Mutations in a minibinder against a Parapedobacter glutaredoxin domain-containing protein

The target was a glutaredoxin domain-containing protein from Parapedobacter, or possibly one domain of it.

Target sequence: MTRIIKFEKNDCAPCNQVSEFLDRRGISYEKVNPFDKPELAIQYKVRTVPTVIVLNQDQETQRIIGFKPEELSALTM

Starting binder: SEAERFMEERIAEMRVLAEKADDRTRFEIFSVIIKKFLELGIKNGKDPSEIMALIIEIYNDFVSDIKNQ

The two are predicted to dock like this:
Amino acid sequence: MTRIIKFEKNDCAPCNQVSEFLDRRGISYEKVNPFDKPELAIQYKVRTVPTVIVLNQDQETQRIIGFKPEELSALTM
Amino acid sequence: SEAERFMEERIAEMRVLAEKADDRTRFEIFSVIIKKFLELGIKNGKDPSEIMALIIEIYNDFVSDIKNQ
Repeated sequence: MTRIIKFEKNDCAPCNQVSEFLDRRGISYEKVNPFDKPELAIQYKVRTVPTVIVLNQDQETQRIIGFKPEELSALTM
Repeated sequence: SEAERFMEERIAEMRVLAEKADDRTRFEIFSVIIKKFLELGIKNGKDPSEIMALIIEIYNDFVSDIKNQ
């Protein structure tokens, strides 16, 4: 019902910070590297990493660009 | 091809702008997006002018994004 997609790349400290934040809270998410799957970056209009996309019933309801703990804290599962 | 050369010129211009703005990641993501659009355009039989128009749209988005930051 809810899907969370985190766009990331290798060698990205803020991407790691987002992962650590989500992992610590037990939040499940899909990892996508836009250089491996550029078609997904096109589909979700991802312009930089990290970018977290929240989908509810296949509709985007949230987008968090960068490591933003306050916004990440608002995610609920 | 004409579309491929056009794409390479736009990528070279984006590289310069990204270096000035110290935003290499944005350049890299837009570059892979432009390359994917060219690939799909050729695969789907789009004519070169249509492909170049899509590349221009992406290039303009890049210029707008990098100037706003």

All structures and binding outcomes here were predicted, and none was checked by experiment.

1. With V32A, predicted binding was worse than for the starting design, the initial baseline. V32, on the binder's second helix, had rested against the target's F35 and P38, and the alanine variant could not be placed confidently on the target. Losing two methyl groups probably left those nonpolar rings less well covered.

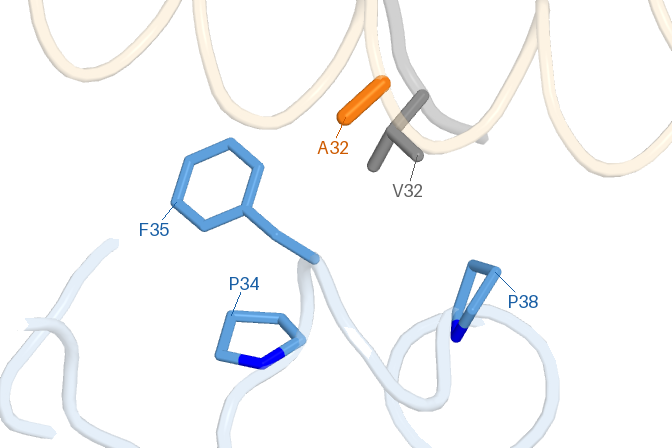
V32A near target P34, F35 and P38, with the old side chain in gray, the new one in orange and target residues in blue. In every panel, a dashed line is a polar contact in that particular model; the text counts only contacts that most of the models share.

2. Our calculations indicated that E28Y strongly disfavored complex formation. E28, on helix 2, had lain against the target's F35. Pairing one aromatic ring with another can work well, but no reliable binding mode emerged, perhaps because tyrosine was too bulky and rigid for the space glutamate had occupied.

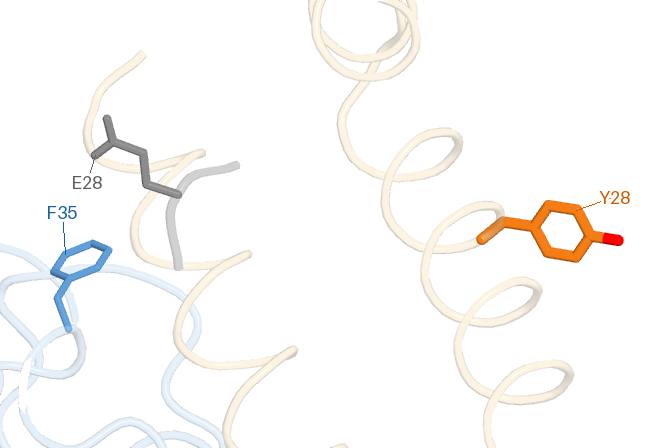
E28Y beside target F35, with the variant overlaid on the earlier design's pose.

3. Carrying D61T, the binder was predicted to bind far worse than the baseline. D61, on helix 3, had formed a salt bridge with the target's R47. Threonine has no charge to offer an arginine, which may explain why the binder's placement became uncertain.

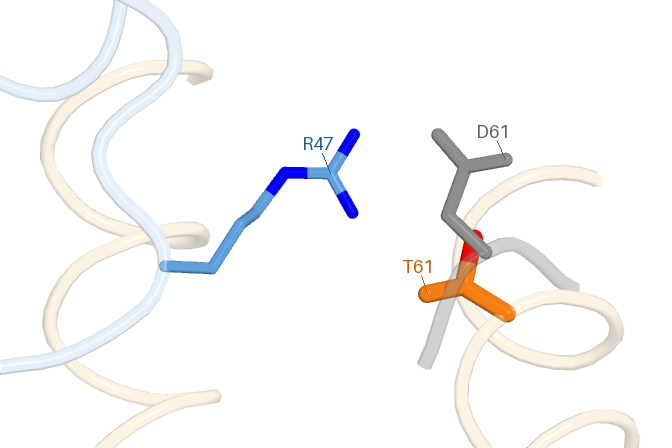
D61T and target R47, with the variant superimposed on the earlier pose.

4. Under K36L, modelled binding was much weaker. K36, on helix 2, had leaned on the target's P38 and I42. Leucine is chemically compatible with both, yet it gave no convincing complex, suggesting that lysine's reach or charged tip mattered beyond its nonpolar stem.

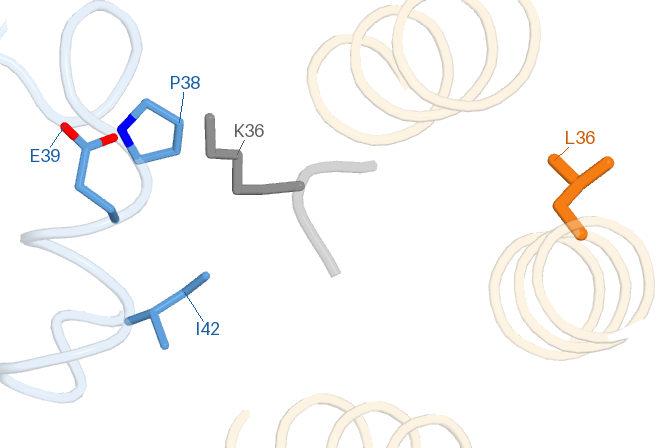
K36L near target P38, E39 and I42, overlaid on the earlier pose.

5. The calculations indicated that F30K weighed heavily against complex formation. The ring of F30, on helix 2, had sat against the target's R47, and the lysine variant had no dependable docked position. Bringing a positive charge up to that arginine plausibly replaced packing with repulsion.

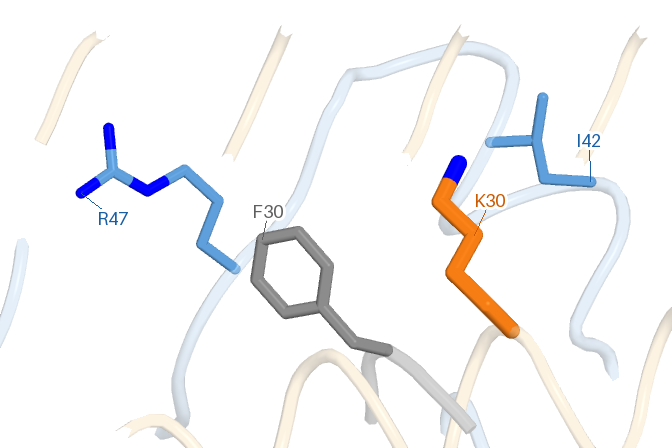
F30K with target I42 and R47.

6. With T25E, the binder was expected to bind far less well than the baseline. T25, on helix 2, had touched the target's K9. Although glutamate could in principle pair with that lysine, no well-defined complex resulted. The compact threonine may simply have fitted better.

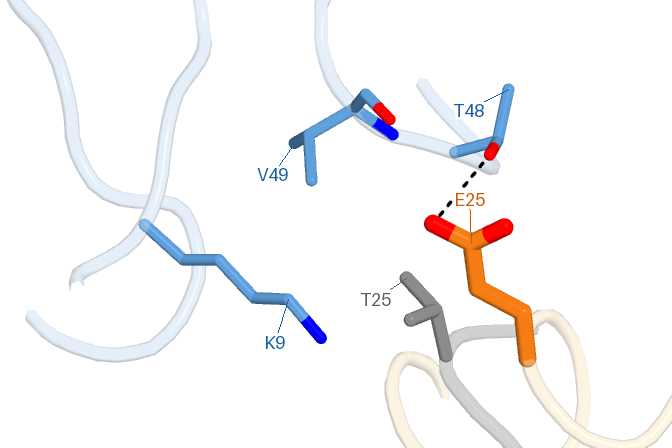
T25E with target K9, T48 and V49.

7. Under I29M, predicted binding was worse. I29, on helix 2, had nestled among the target's P34, F35, R47 and T48, whereas methionine left the binding mode unresolved. Both side chains are hydrophobic, so the site probably preferred isoleucine's stiffer, branched shape.

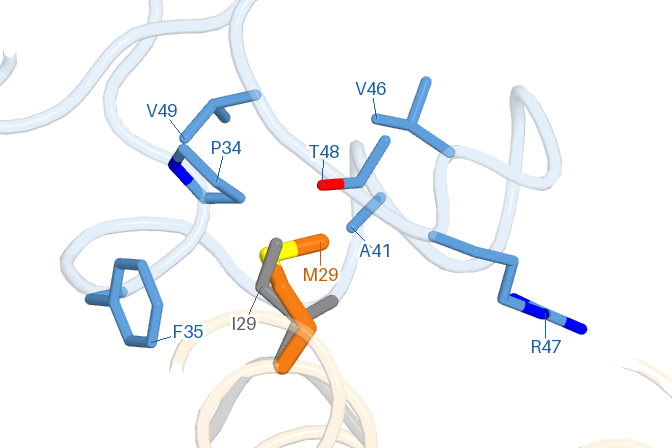
I29M among target P34, F35, A41, V46, R47, T48 and V49.

8. Our calculations indicated that F30D disfavored complex formation. Where phenylalanine had packed against the target's R47, aspartate formed a salt bridge with it. The charge pair apparently did not repay the lost nonpolar contact or the cost of stripping water from a carboxylate.

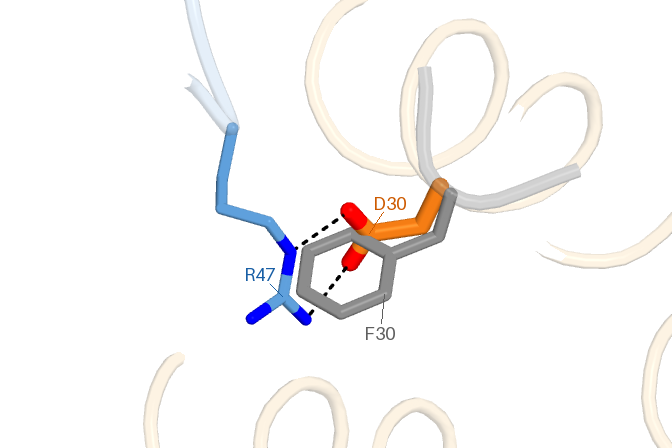
F30D beside target R47.

9. Carrying R26E, the binder was modelled as binding far worse than the baseline. R26, on helix 2, had only grazed the target's R47 and T48, yet the charge reversal left no trustworthy complex. Such faint contacts did not explain the result, especially as an acid would seem to suit R47.

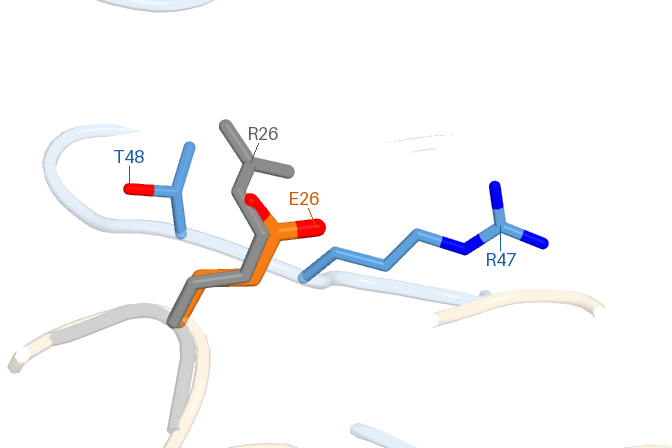
R26E with target R47 and T48.

10. Under K36R, predicted binding was about the same. Arginine kept lysine's contact with the target's I42, gave up P38, and lay against E39, forming a salt bridge with it. The gain and loss may have roughly cancelled, and the baseline retained K36.

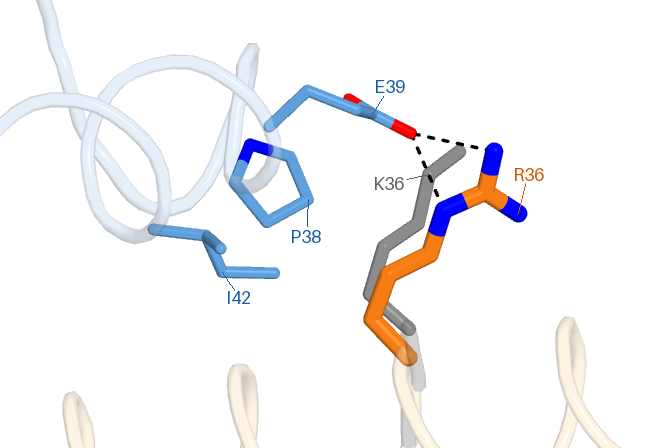
K36R with target P38, E39 and I42.

11. By our calculations, K36F made complex formation much less favorable. Lysine had covered the target's P38 and I42, but with phenylalanine the binder found no clear position. As with leucine, hydrophobicity alone seemed a poor substitute for a long, flexible, basic side chain near the target's E39.

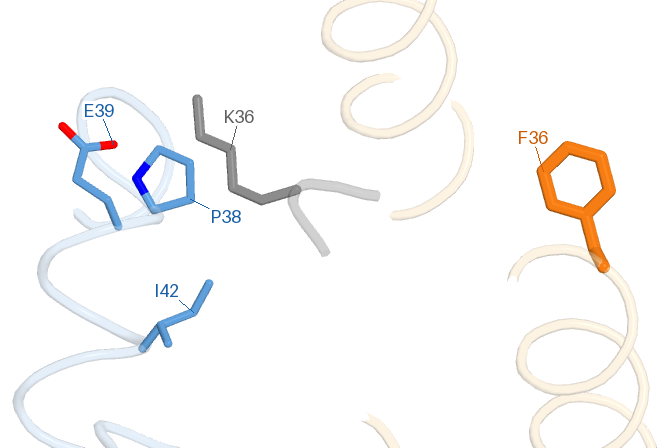
K36F near target P38, E39 and I42, superimposed on the earlier pose.

12. Carrying F30V, the binder was predicted to bind far better than the baseline. Valine still packed against the target's R47, and its neighbors gained contacts: binder R26 with target T48, binder I29 with target V49, and binder I33 with target R47. A smaller side chain that stayed nonpolar probably let helix 2 settle more snugly. The binder's D61 lost its salt bridge to R47, so that pair was apparently dispensable in this setting. This design became the baseline.

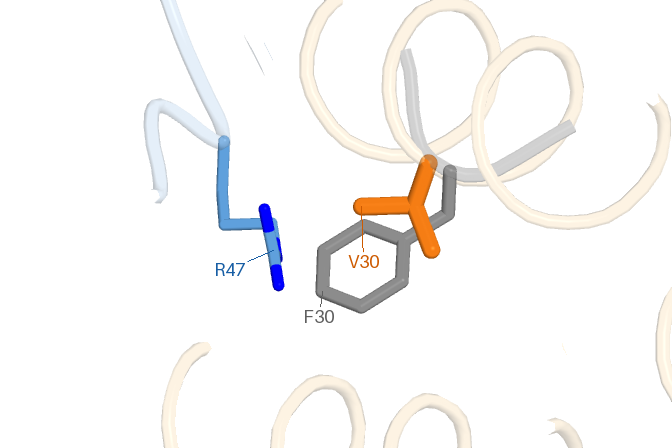
F30V beside target R47.

13. With K36G added, computed binding fell far below that of the new baseline. Glycine removed the side chain that had met the target's P38 and I42, and the complex could no longer be modelled with confidence. Its flexible backbone may also have loosened helix 2.

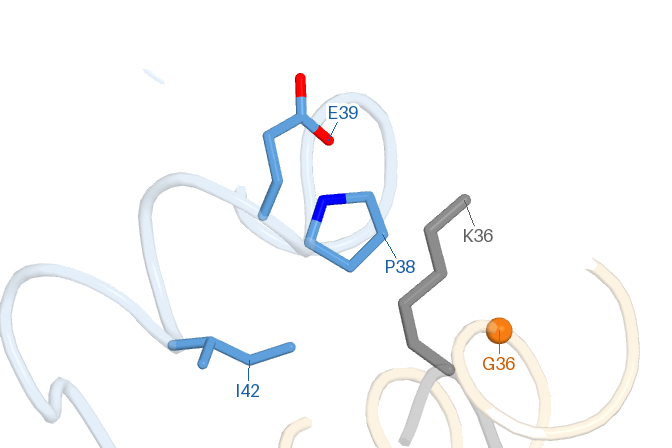
K36G with target P38, E39 and I42.

14. Our calculations indicated that I33M favored complex formation. At this helix 2 position, methionine touched the target's A41, I42 and R47, just as isoleucine had. Elsewhere on the binder, D61 packed against R47 and regained its salt bridge, D65 formed another to the same arginine, and V32 lost contact with target P38. The more flexible side chain may have let R47 sit within reach of those acids. I33M joined F30V in the baseline.

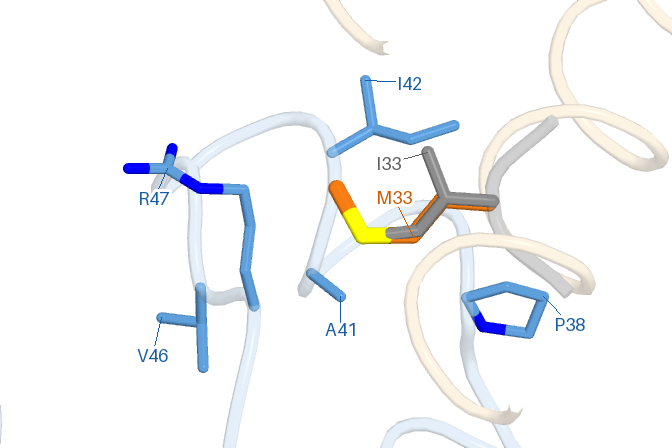
I33M among target P38, A41, I42, V46 and R47.

15. Bearing R26H, the binder was expected to bind much worse than the baseline. R26 had by now been resting on the target's T48, and histidine gave no credible bound arrangement. Given the glutamate result as well, arginine's length may have been what this position needed.

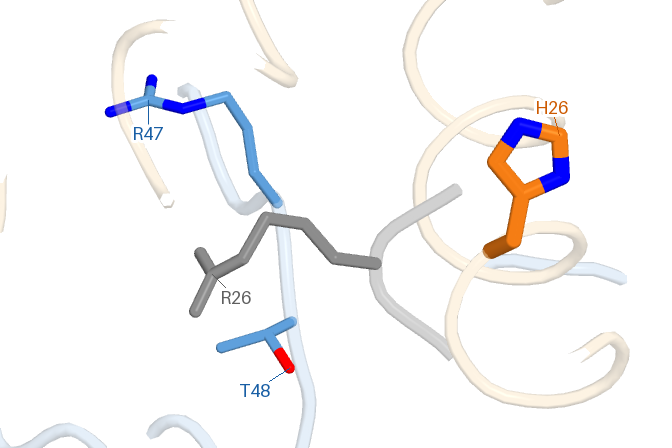
R26H near target R47 and T48, overlaid on the earlier pose.

16. Under F37A, predicted binding was far better. F37, on helix 2, had pressed against the target's I42, which alanine hardly reached. Meanwhile, binder K36 gained contact with target E39, and E57 on helix 3 formed a salt bridge with target K45. Binder R26 also came close to the like-charged target R47. The large ring had plausibly been propping the surfaces apart, and the better fit seemed to outweigh any repulsion. F37A was carried forward.

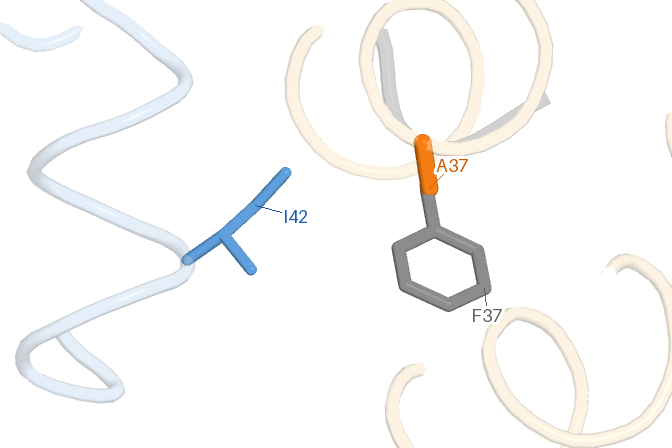
F37A beside target I42.

17. The calculations indicated that R26Y strongly disfavored complex formation. R26 had lain along the target's R47 and T48. Tyrosine removed the pairing of like charges but left the binder's position in doubt, so arginine's flexible reach may have been worth more than its charge cost.

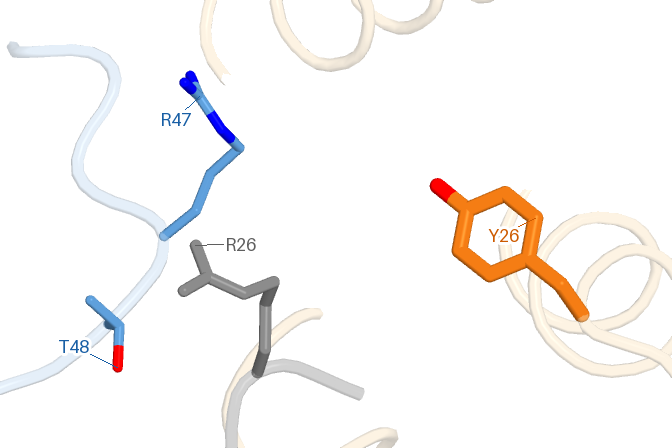
R26Y near target R47 and T48, superimposed on the earlier pose.

The best design overall combined F30V, I33M and F37A, and was predicted to bind far better than the starting binder.

Final binder: SEAERFMEERIAEMRVLAEKADDRTRFEIVSVMIKKALELGIKNGKDPSEIMALIIEIYNDFVSDIKNQ

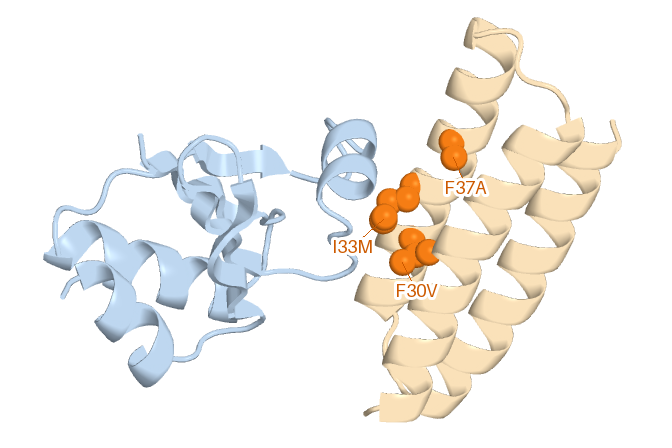
The whole final complex, with the target in pale blue, the binder in pale orange and the side chains changed by F30V, I33M and F37A as orange spheres.

Against this target, the predictions favored a closely fitting nonpolar face on the binder's helix 2. Branched I29 met the target's loop residues P34, F35, R47, T48 and V49, while V32 covered F35 and flexible M33 spanned A41, I42, V46 and R47. Binder positions 30 and 37 did much better with small nonpolar side chains, valine and alanine respectively, than with phenylalanine.

Around that core, the favored binder kept compact T25 against target K9, E28 against target F35, and arginine at 26 along target R47 and T48. Position 36 called for a long basic side chain, either lysine or arginine, near target E39 and I42. Helix 3 supplied acids, with E57 pairing with target K45, and D61 and D65 with target R47, although only D61 was tested by mutation.

The predictions argued against either charge at binder position 30, leucine, phenylalanine or glycine at 36, glutamate at 25, tyrosine at 28, methionine at 29, alanine at 32, threonine at 61, and every replacement tried for R26. Mutations that simply offered a nearby target charge its opposite brought no predicted gain. The improvements came from adjusting the size and shape of nonpolar side chains, with the added salt bridges appearing elsewhere in the modelled interface.